# Nanobody variants against a Bacteroidota dehydrogenase

An arginine stands out among the phenylalanines on the strands of this site, offering a positive charge beside a largely aromatic surface. Helical residues add more hydrophobic side chains, and the loops supply lysines and other polar groups. The target is a dehydrogenase from Bacteroidota, possibly a single domain of it, and the binder is a nanobody (VHH). All structures and outcomes here are computed predictions, and none comes from an experiment.

Target sequence: MRTILYILLVCISTSTLTFAQESDKTLVEKTVTYYLDGGTNNDFETLKKAFHTNATMKFISKNGYKEVNALEFFKKVMKPGPKQNRKTKITSIDITGNAAQAKLEIEYETFAFIDYMNLLKVDGEWKVVSKIFYRQQKN

Starting nanobody: EVQLVESGGGLVQPGRSLTLSCAASGSTISGYAVGWYRQAPGKQRELVAAIEDERIYYADSVKGRFTISRDNAKNSIYLQMNSLRPEDTALYYCARAQTEVSPFYYWGQGTQVTVSS

This is the structural model for those sequences.
């Protein structure tokens, strides 16, 4: 009779769950999702959460190589308006220690962006420090 | 500051035609993507037609009936709307891209097109 009670107590005491810590992959996905959702909703304050203050955006324009501060650019161009009609996808994430790269696809009706985001883990938070991209015309 | 002013909207019977015009000021439309969007009551704003470089896009619902054009010298964008249908009833907006790479636009205030018997 007493042996059955000890078995039940052991089962109860071993049911404490160890929750998995959020992986760096999940945390990087969260960071780039601030960028994606912020852009879709014309919400600069949400988008800002993705970037380091000193983050840069670089691209090839028809006038050649351009480099801008990312947050200054987005603050200037992001204005209230209709929700963006676009589909977003994180196509890859590669993480080594406190450094990461994420590749994104942002599809509009007539073109798509292919984004390459470089991230660092700064004070426990993943931040985009560099964005490069290509604007791809659709057939 | 770029300003866009639409005109040419109105009330028309089904099957008739309208030409919408958009005059831009403050900066050139040359070198920028331009387009026409429309928004019916209770619906999301949708792309109707666009020009980017040499490419022209039309929404499936307007192909063969609408023609977008631009006149860079007059800093103006046009939408010829033929064979109008009641479902074309909407507020029509002219748009210009803010930069060559940005998905964000300058918008006009819109011109109303109503297609009704």
């Amino acid at each position: 009779m007493r042996t059955i009670l000890y078995i039940l107590l052991v089962c109860i005491s071993t049911s404490t769950l160890t929750f998995a810590q959020e992986s760096d992959k999940t945390l990087v996905e969260k960071t780039v999702t601030y960028y994606l959702d912020g852009g879709t909703n014309n919400d600069f304050e949400t988008l800002k959460k993705a970037f380091h203050t000193n983050a840069t955006m670089k691209f090839i324009s028809k006038n050649g190589y351009k480099e801008v501060n990312a947050l200054e650019f987005f603050k200037k161009v992001m204005k209230p308006g209709p929700k963006q009609n676009r589909k977003t996808k994180i196509t890859s994430i590669d993480i080594t220690g406190n450094a990461a790269q994420a590749k994104l696809e942002i599809e509009y009706e007539t073109f798509a962006f292919i984004d390459y985001m470089n991230l660092l883990k700064v004070d426990g938070e993943w931040k985009v420090v560099s964005k490069i991209f290509y604007r791809q015309q659709k057939n | 500051e770029v300003q866009l002013v639409e005109s040419g909207g109105g009330l028309v019977q089904p099957g008739r035609s309208l030409t919408l015009s958009c005059a831009a000021s403050g900066s050139t439309i040359s070198g920028y993507a331009v387009g026409w969007y429309r928004q019916a009551p209770g619906k999301q704003r949708e792309l109707v037609a666009a020009i980017e470089d040499e490419r022209i896009y039309y929404a499936d619902s307007v192909k063969g009936r609408f023609t977008i054009s631009r006149d860079n010298a007059k800093n103006s964008i046009y939408l010829q709307m033929n064979s109008l249908r009641p479902e074309d009833t909407a507020l029509y907006y002219c748009a210009r891209a803010q930069t060559e790479v940005s998905p964000f636009y300058y918008w006009g205030q819109g011109t109303q097109v109503t297609v009704s018997s």

Numbering runs sequentially along each chain and follows no antibody scheme. In the starting design, CDR3 covers the hydrophobic surface: Val101 lies against target Phe59 and Phe133, Pro103 against target Tyr108 and Phe113, and Phe104 against target Phe74, Val77 and Met78. In CDR2, Glu52 forms a salt bridge with the target's arginine, Arg135. Framework residues Arg45 and Leu47 rest on target Pro82 and Glu109, respectively. Each step is made from the best design so far and compared with it.

Step 1. Tyr57→Glu, in CDR2, scores below the starting design and is set aside. The tyrosine rests against target Thr110, whereas the glutamate variant cannot be placed reliably, so its contacts are unknown. Losing a broad ring and bringing a negative charge near target Glu109 are both plausible costs.

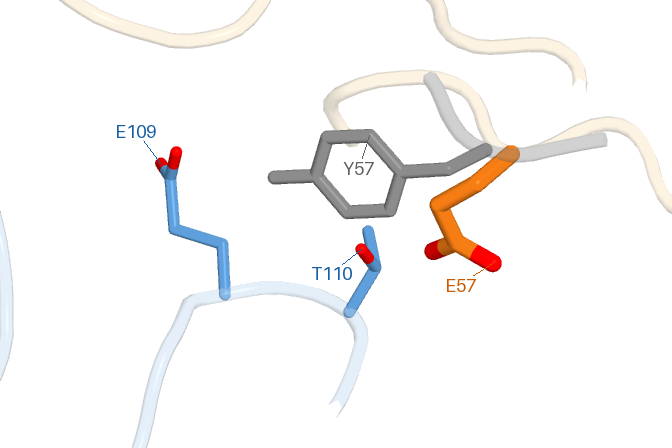
Tyr57→Glu near target Glu109 and Thr110, with the old side chain in gray, the new one in orange and target residues in blue. Dashes in these pictures mark polar contacts in a single prediction; the text counts only contacts that most of the models share.

Step 2. Glu100→Asp and Pro103→Gly, both in CDR3, give a better predicted binder, and both are carried forward. Glu100 lies along target Ser61 and Lys62 and hydrogen bonds to the lysine's backbone, while the shorter aspartate only grazes these residues and Arg135. Gly103 gives up the proline's contact with target Tyr108 and Phe113, but its backbone hydrogen bonds to target Gln84. A more flexible loop may settle better on the site, though the effects of the two replacements cannot be separated.

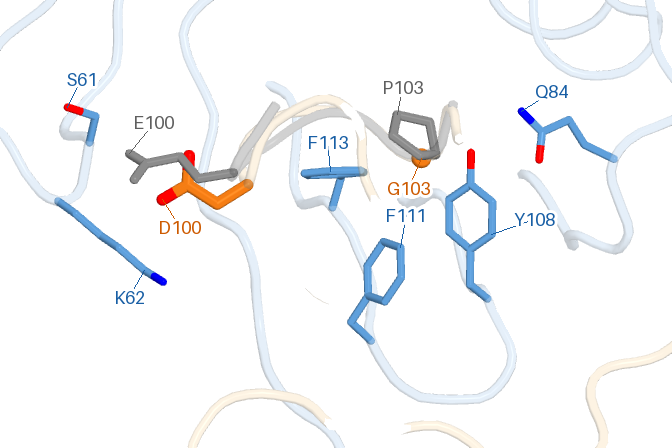
Glu100→Asp and Pro103→Gly, with target Ser61, Lys62, Gln84, Tyr108 and Phe113.

Step 3. With Gln98→Ser and Val101→Gly in CDR3, the design scores far below the best design so far. Gln98 touches target Val77 and hydrogen bonds to its backbone, but serine finds no lasting contact. Val101 sits among target Phe59, Phe73 and Phe133, where glycine only brushes the last two, and the nanobody shifts on the target. Emptying an aromatic patch is probably costly, although the loss at position 98 may contribute.

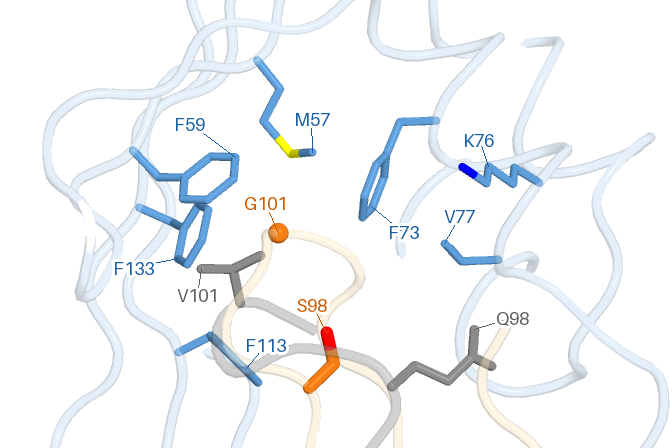
Gln98→Ser and Val101→Gly, with target Phe59, Phe73, Val77 and Phe133.

Step 4. Arg55→Asn, in CDR2, scores about level with the best design so far, so arginine stays. The long arginine leans on target Gln137, which asparagine hardly reaches. Neither that contact nor the positive charge appears to matter much.

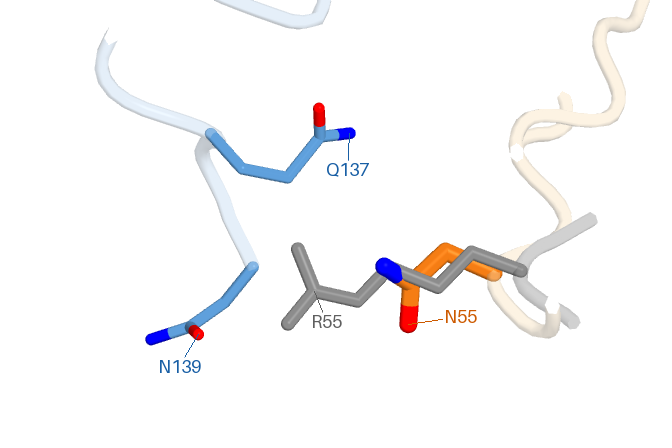
Arg55→Asn beside target Gln137 and Asn139.

Step 5. Tyr57→His in CDR2 and Asp100→Ala in CDR3 make a poorer predicted binder. Histidine keeps the contact with target Thr110. Alanine trades the aspartate's light contacts for a hydrogen bond from its own backbone to target Arg135, while the backbone of binder Gly31 loses its bond to target Lys62. The cost could come from the smaller ring, that lost bond or the removal of a negative charge near basic target residues.

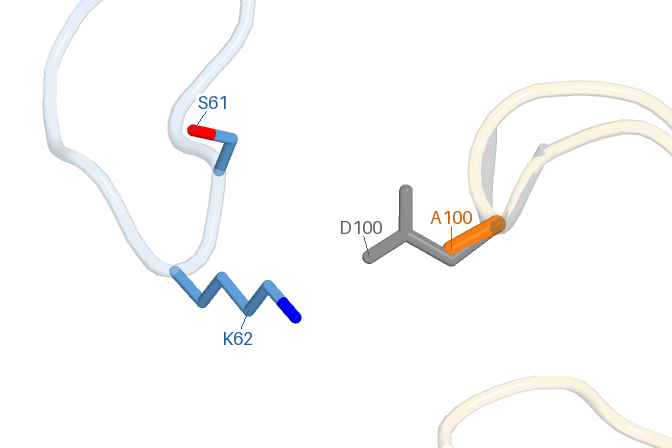
Asp100→Ala beside target Ser61 and Lys62.

Step 6. Arg55→Ser leaves predicted binding essentially unchanged and is not kept. Where arginine rests against target Gln137, serine hydrogen bonds to it, but binder Glu52 loses its own bond to that residue. The glutamine seems simply to change partners, with no net gain.

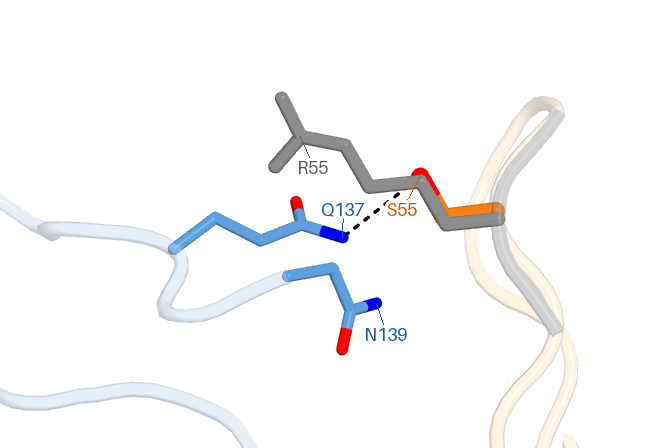
Arg55→Ser beside target Gln137 and Asn139.

Step 7. Tyr105→Asn, in CDR3, gives a far poorer predicted binder. Tyrosine only skims target Phe111, and asparagine is similarly peripheral, near target Val77 and Lys79. The larger changes lie elsewhere: binder Gln98 loses its hydrogen bond to target Val77, and binder Phe104 comes away from Val77 and Met78. A new bond from binder Arg55 to target Asn139 and closer contact between binder Asp100 and target Ser61 do not compensate. This suggests that position 105 supports the shape of CDR3.

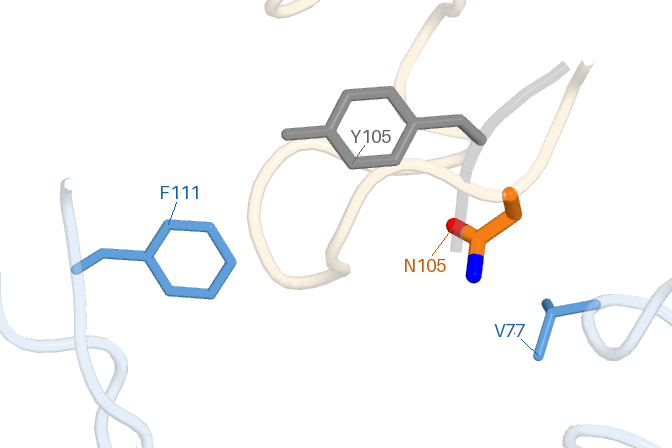
Tyr105→Asn with target Val77 and Phe111.

Step 8. Val101→Phe scores on a par with the best design so far, and valine is retained. Both side chains nestle against target Phe59, Phe73 and Phe133. The patch apparently has room for a ring, but a small hydrophobic group serves it equally well.

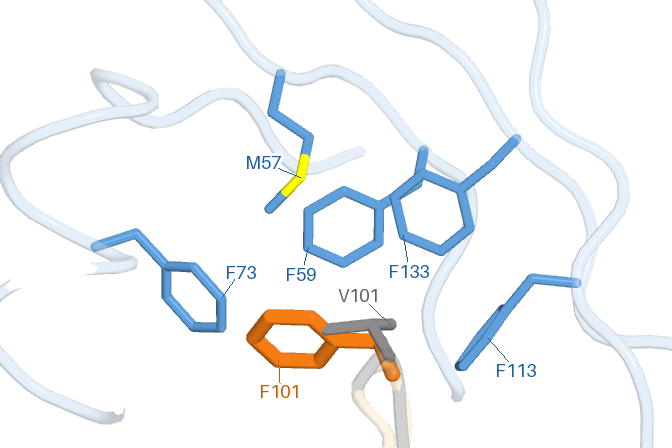
Val101→Phe among target Met57, Phe59, Phe73, Phe113 and Phe133.

Step 9. Tyr105→Glu scores far below the best design so far. The tyrosine has only a glancing contact with target Phe111, and the variant has no dependable placement to compare with it. A charged side chain may fail to support the loop, but no contacts are available to confirm this.

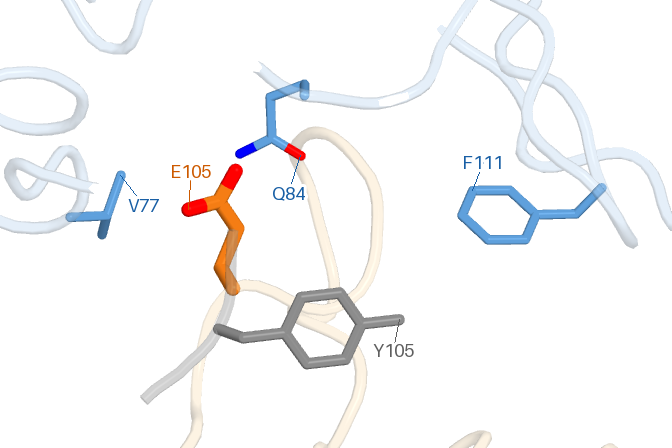
Tyr105→Glu with target Val77, Gln84 and Phe111.

Step 10. Gln98→Phe yields a poorer predicted binder. The ring spreads over target Lys76, Val77 and Lys79, but cannot make the glutamine's hydrogen bond to the Val77 backbone. Wider contact from so bulky a group seemingly does not repay that loss.

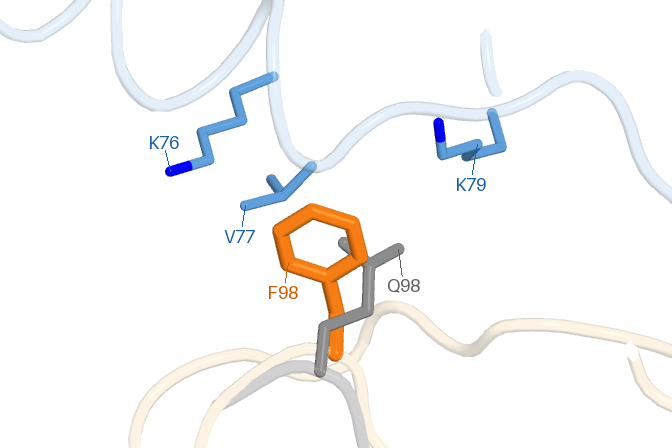
Gln98→Phe beside target Lys76, Val77 and Lys79.

Step 11. Glu52→Tyr and Tyr57→Ser, together in CDR2, score below the best design so far. Tyr52 lies against target Arg135 without the glutamate's salt bridge or its hydrogen bond to target Gln137. Ser57 makes only faint contact with target Thr110 and Asn139, in place of the ring's firmer seat on Thr110. Either the lost charge pairing or the lost surface could account for the result.

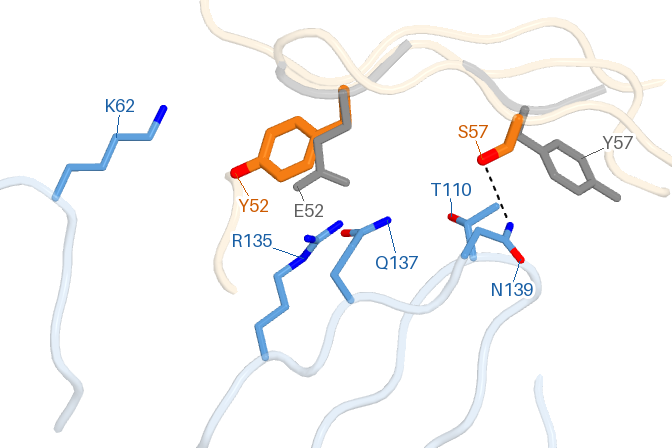
Glu52→Tyr and Tyr57→Ser, with target Thr110, Arg135, Gln137 and Asn139.

Step 12. After Phe104→Thr in CDR3, the nanobody is a poorer predicted binder. Phenylalanine fits against target Phe74, Val77, Met78 and Gln84, while threonine just reaches Val77 and Gln84. Binder Glu52 gains contact with target Gln137, and the backbone of binder Ser102 bonds to target Arg135. These gains apparently cannot offset leaving the hydrophobic patch unfilled.

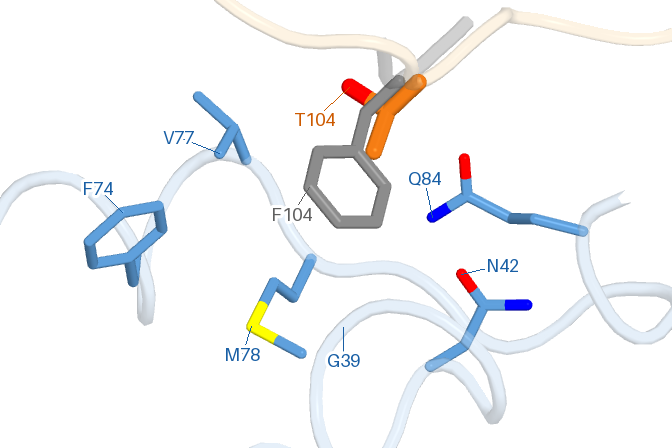
Phe104→Thr among target Phe74, Val77, Met78 and Gln84.

Step 13. Gln98→Leu scores below the best design so far. Leucine touches target Val77 and Lys79 but forfeits the hydrogen bond to the Val77 backbone. As with phenylalanine, the nonpolar contact seems too poor a fit to replace it.

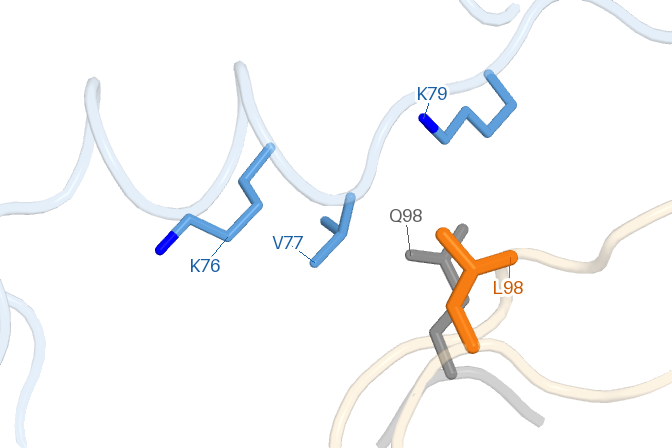
Gln98→Leu beside target Lys76, Val77 and Lys79.

Step 14. Ser102→Asn, in CDR3, makes a poorer predicted binder, leaving the design from step 2 in place. Both residues sit against target Phe73, so the contacts do not explain the difference. A larger polar group may be harder to accommodate beside the ring.

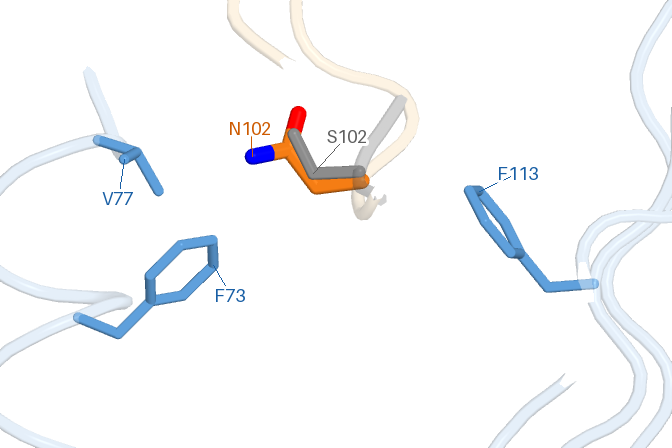
Ser102→Asn with target Phe73, Val77 and Phe113.

Step 15. Tyr105→Leu scores above the best design so far and is carried forward. The tyrosine's slight contact with target Phe111 disappears, and leucine has no consistent target partner, so direct contact does not explain the gain. Given the results with asparagine and glutamate, a reasonable inference is that hydrophobic bulk here helps organize the nanobody's own loop.

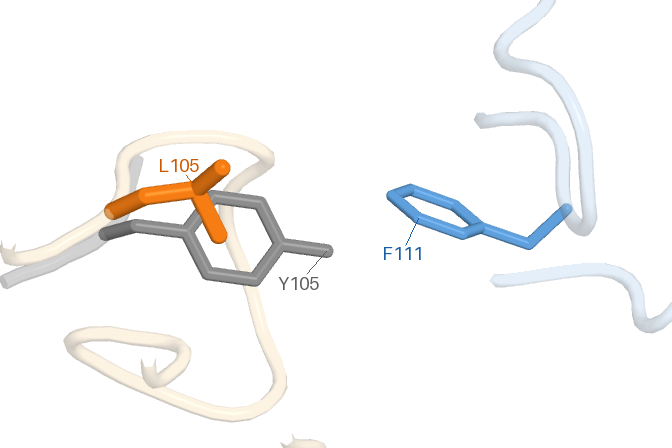
Tyr105→Leu near target Phe111.

Step 16. Arg55→Lys in CDR2 and Phe104→Gly in CDR3 produce a far poorer predicted binder. Lysine keeps the arginine's hydrogen bond to the backbone of target Lys138 and leans on Asn139 instead of Gln137, which binder Glu52 now lies against. Glycine leaves target Phe74, Val77 and Met78, only grazing Gln84 and Tyr108, and binder Ser102 loses contact with target Phe73. Since position 55 tolerates other replacements and Phe104→Thr alone is harmful, the missing ring is the likelier cause, though this step does not isolate it.

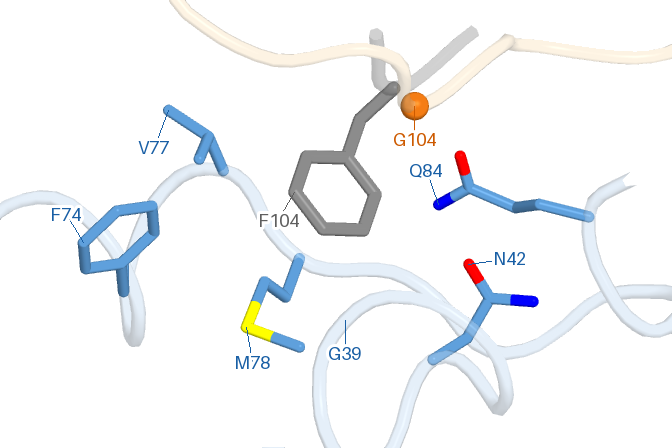
Phe104→Gly among target Phe74, Val77, Met78 and Gln84.

Step 17. Gln98→Val scores above the best design so far and is kept. Like leucine, valine gives up the hydrogen bond to the target backbone and touches target Val77 and Lys79, but here binder Thr99 also settles against Val77. The compact, beta-branched side chain may let the loop lie closer than leucine or phenylalanine does. Those two are tested alongside binder Tyr105, however, so Leu105 could also play a part.

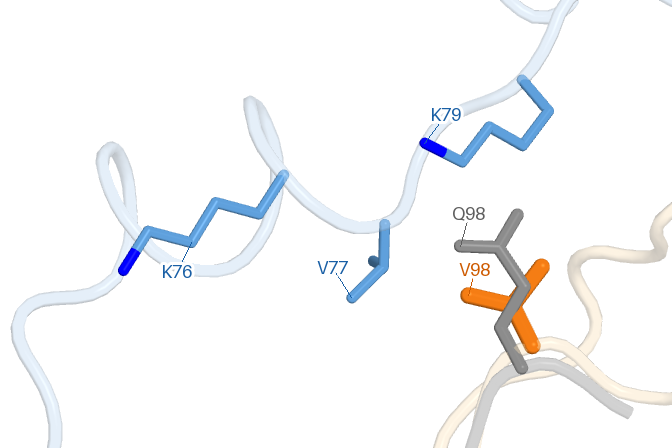
Gln98→Val beside target Lys76, Val77 and Lys79.

The best design overall is that of step 17, which carries Gln98→Val, Glu100→Asp, Pro103→Gly and Tyr105→Leu. It scores far above the starting design, and its interface is predicted with confidence.

Final nanobody: EVQLVESGGGLVQPGRSLTLSCAASGSTISGYAVGWYRQAPGKQRELVAAIEDERIYYADSVKGRFTISRDNAKNSIYLQMNSLRPEDTALYYCARAVTDVSGFLYWGQGTQVTVSS

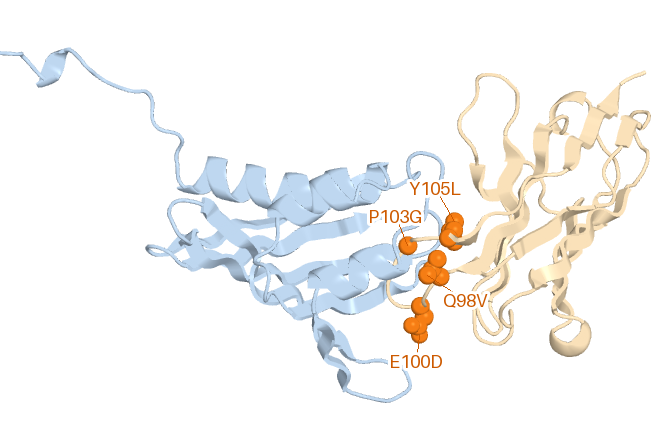
The whole final complex, with the target in pale blue, the binder in pale orange and side chains that differ from the start as orange spheres.

Against this target, the predictions favor a CDR3 that covers both hydrophobic patches. Binder position 104 wants a large hydrophobic side chain, here phenylalanine, against target Phe74, Val77 and Met78. Position 101 accepts valine or phenylalanine against target Phe59, Phe73 and Phe133. Around these anchors, the favored loop has a compact valine at 98, a small serine at 102, the pair Asp100 and Gly103, and a leucine at 105 that probably acts indirectly.

In CDR2, the favored design meets positive charges with acids, pairing binder Glu52 with target Arg135 and binder Asp53 with target Lys62. It keeps Tyr57 against target Thr110, while position 55 does about as well with asparagine or serine as with arginine. The predictions argue against small residues at binder position 104, asparagine or glutamate at 105, asparagine at 102, glutamate at 57, and leucine or phenylalanine at 98. Glycine at 101 and loss of the acid at 52 also look unfavorable, though that evidence comes only from paired replacements.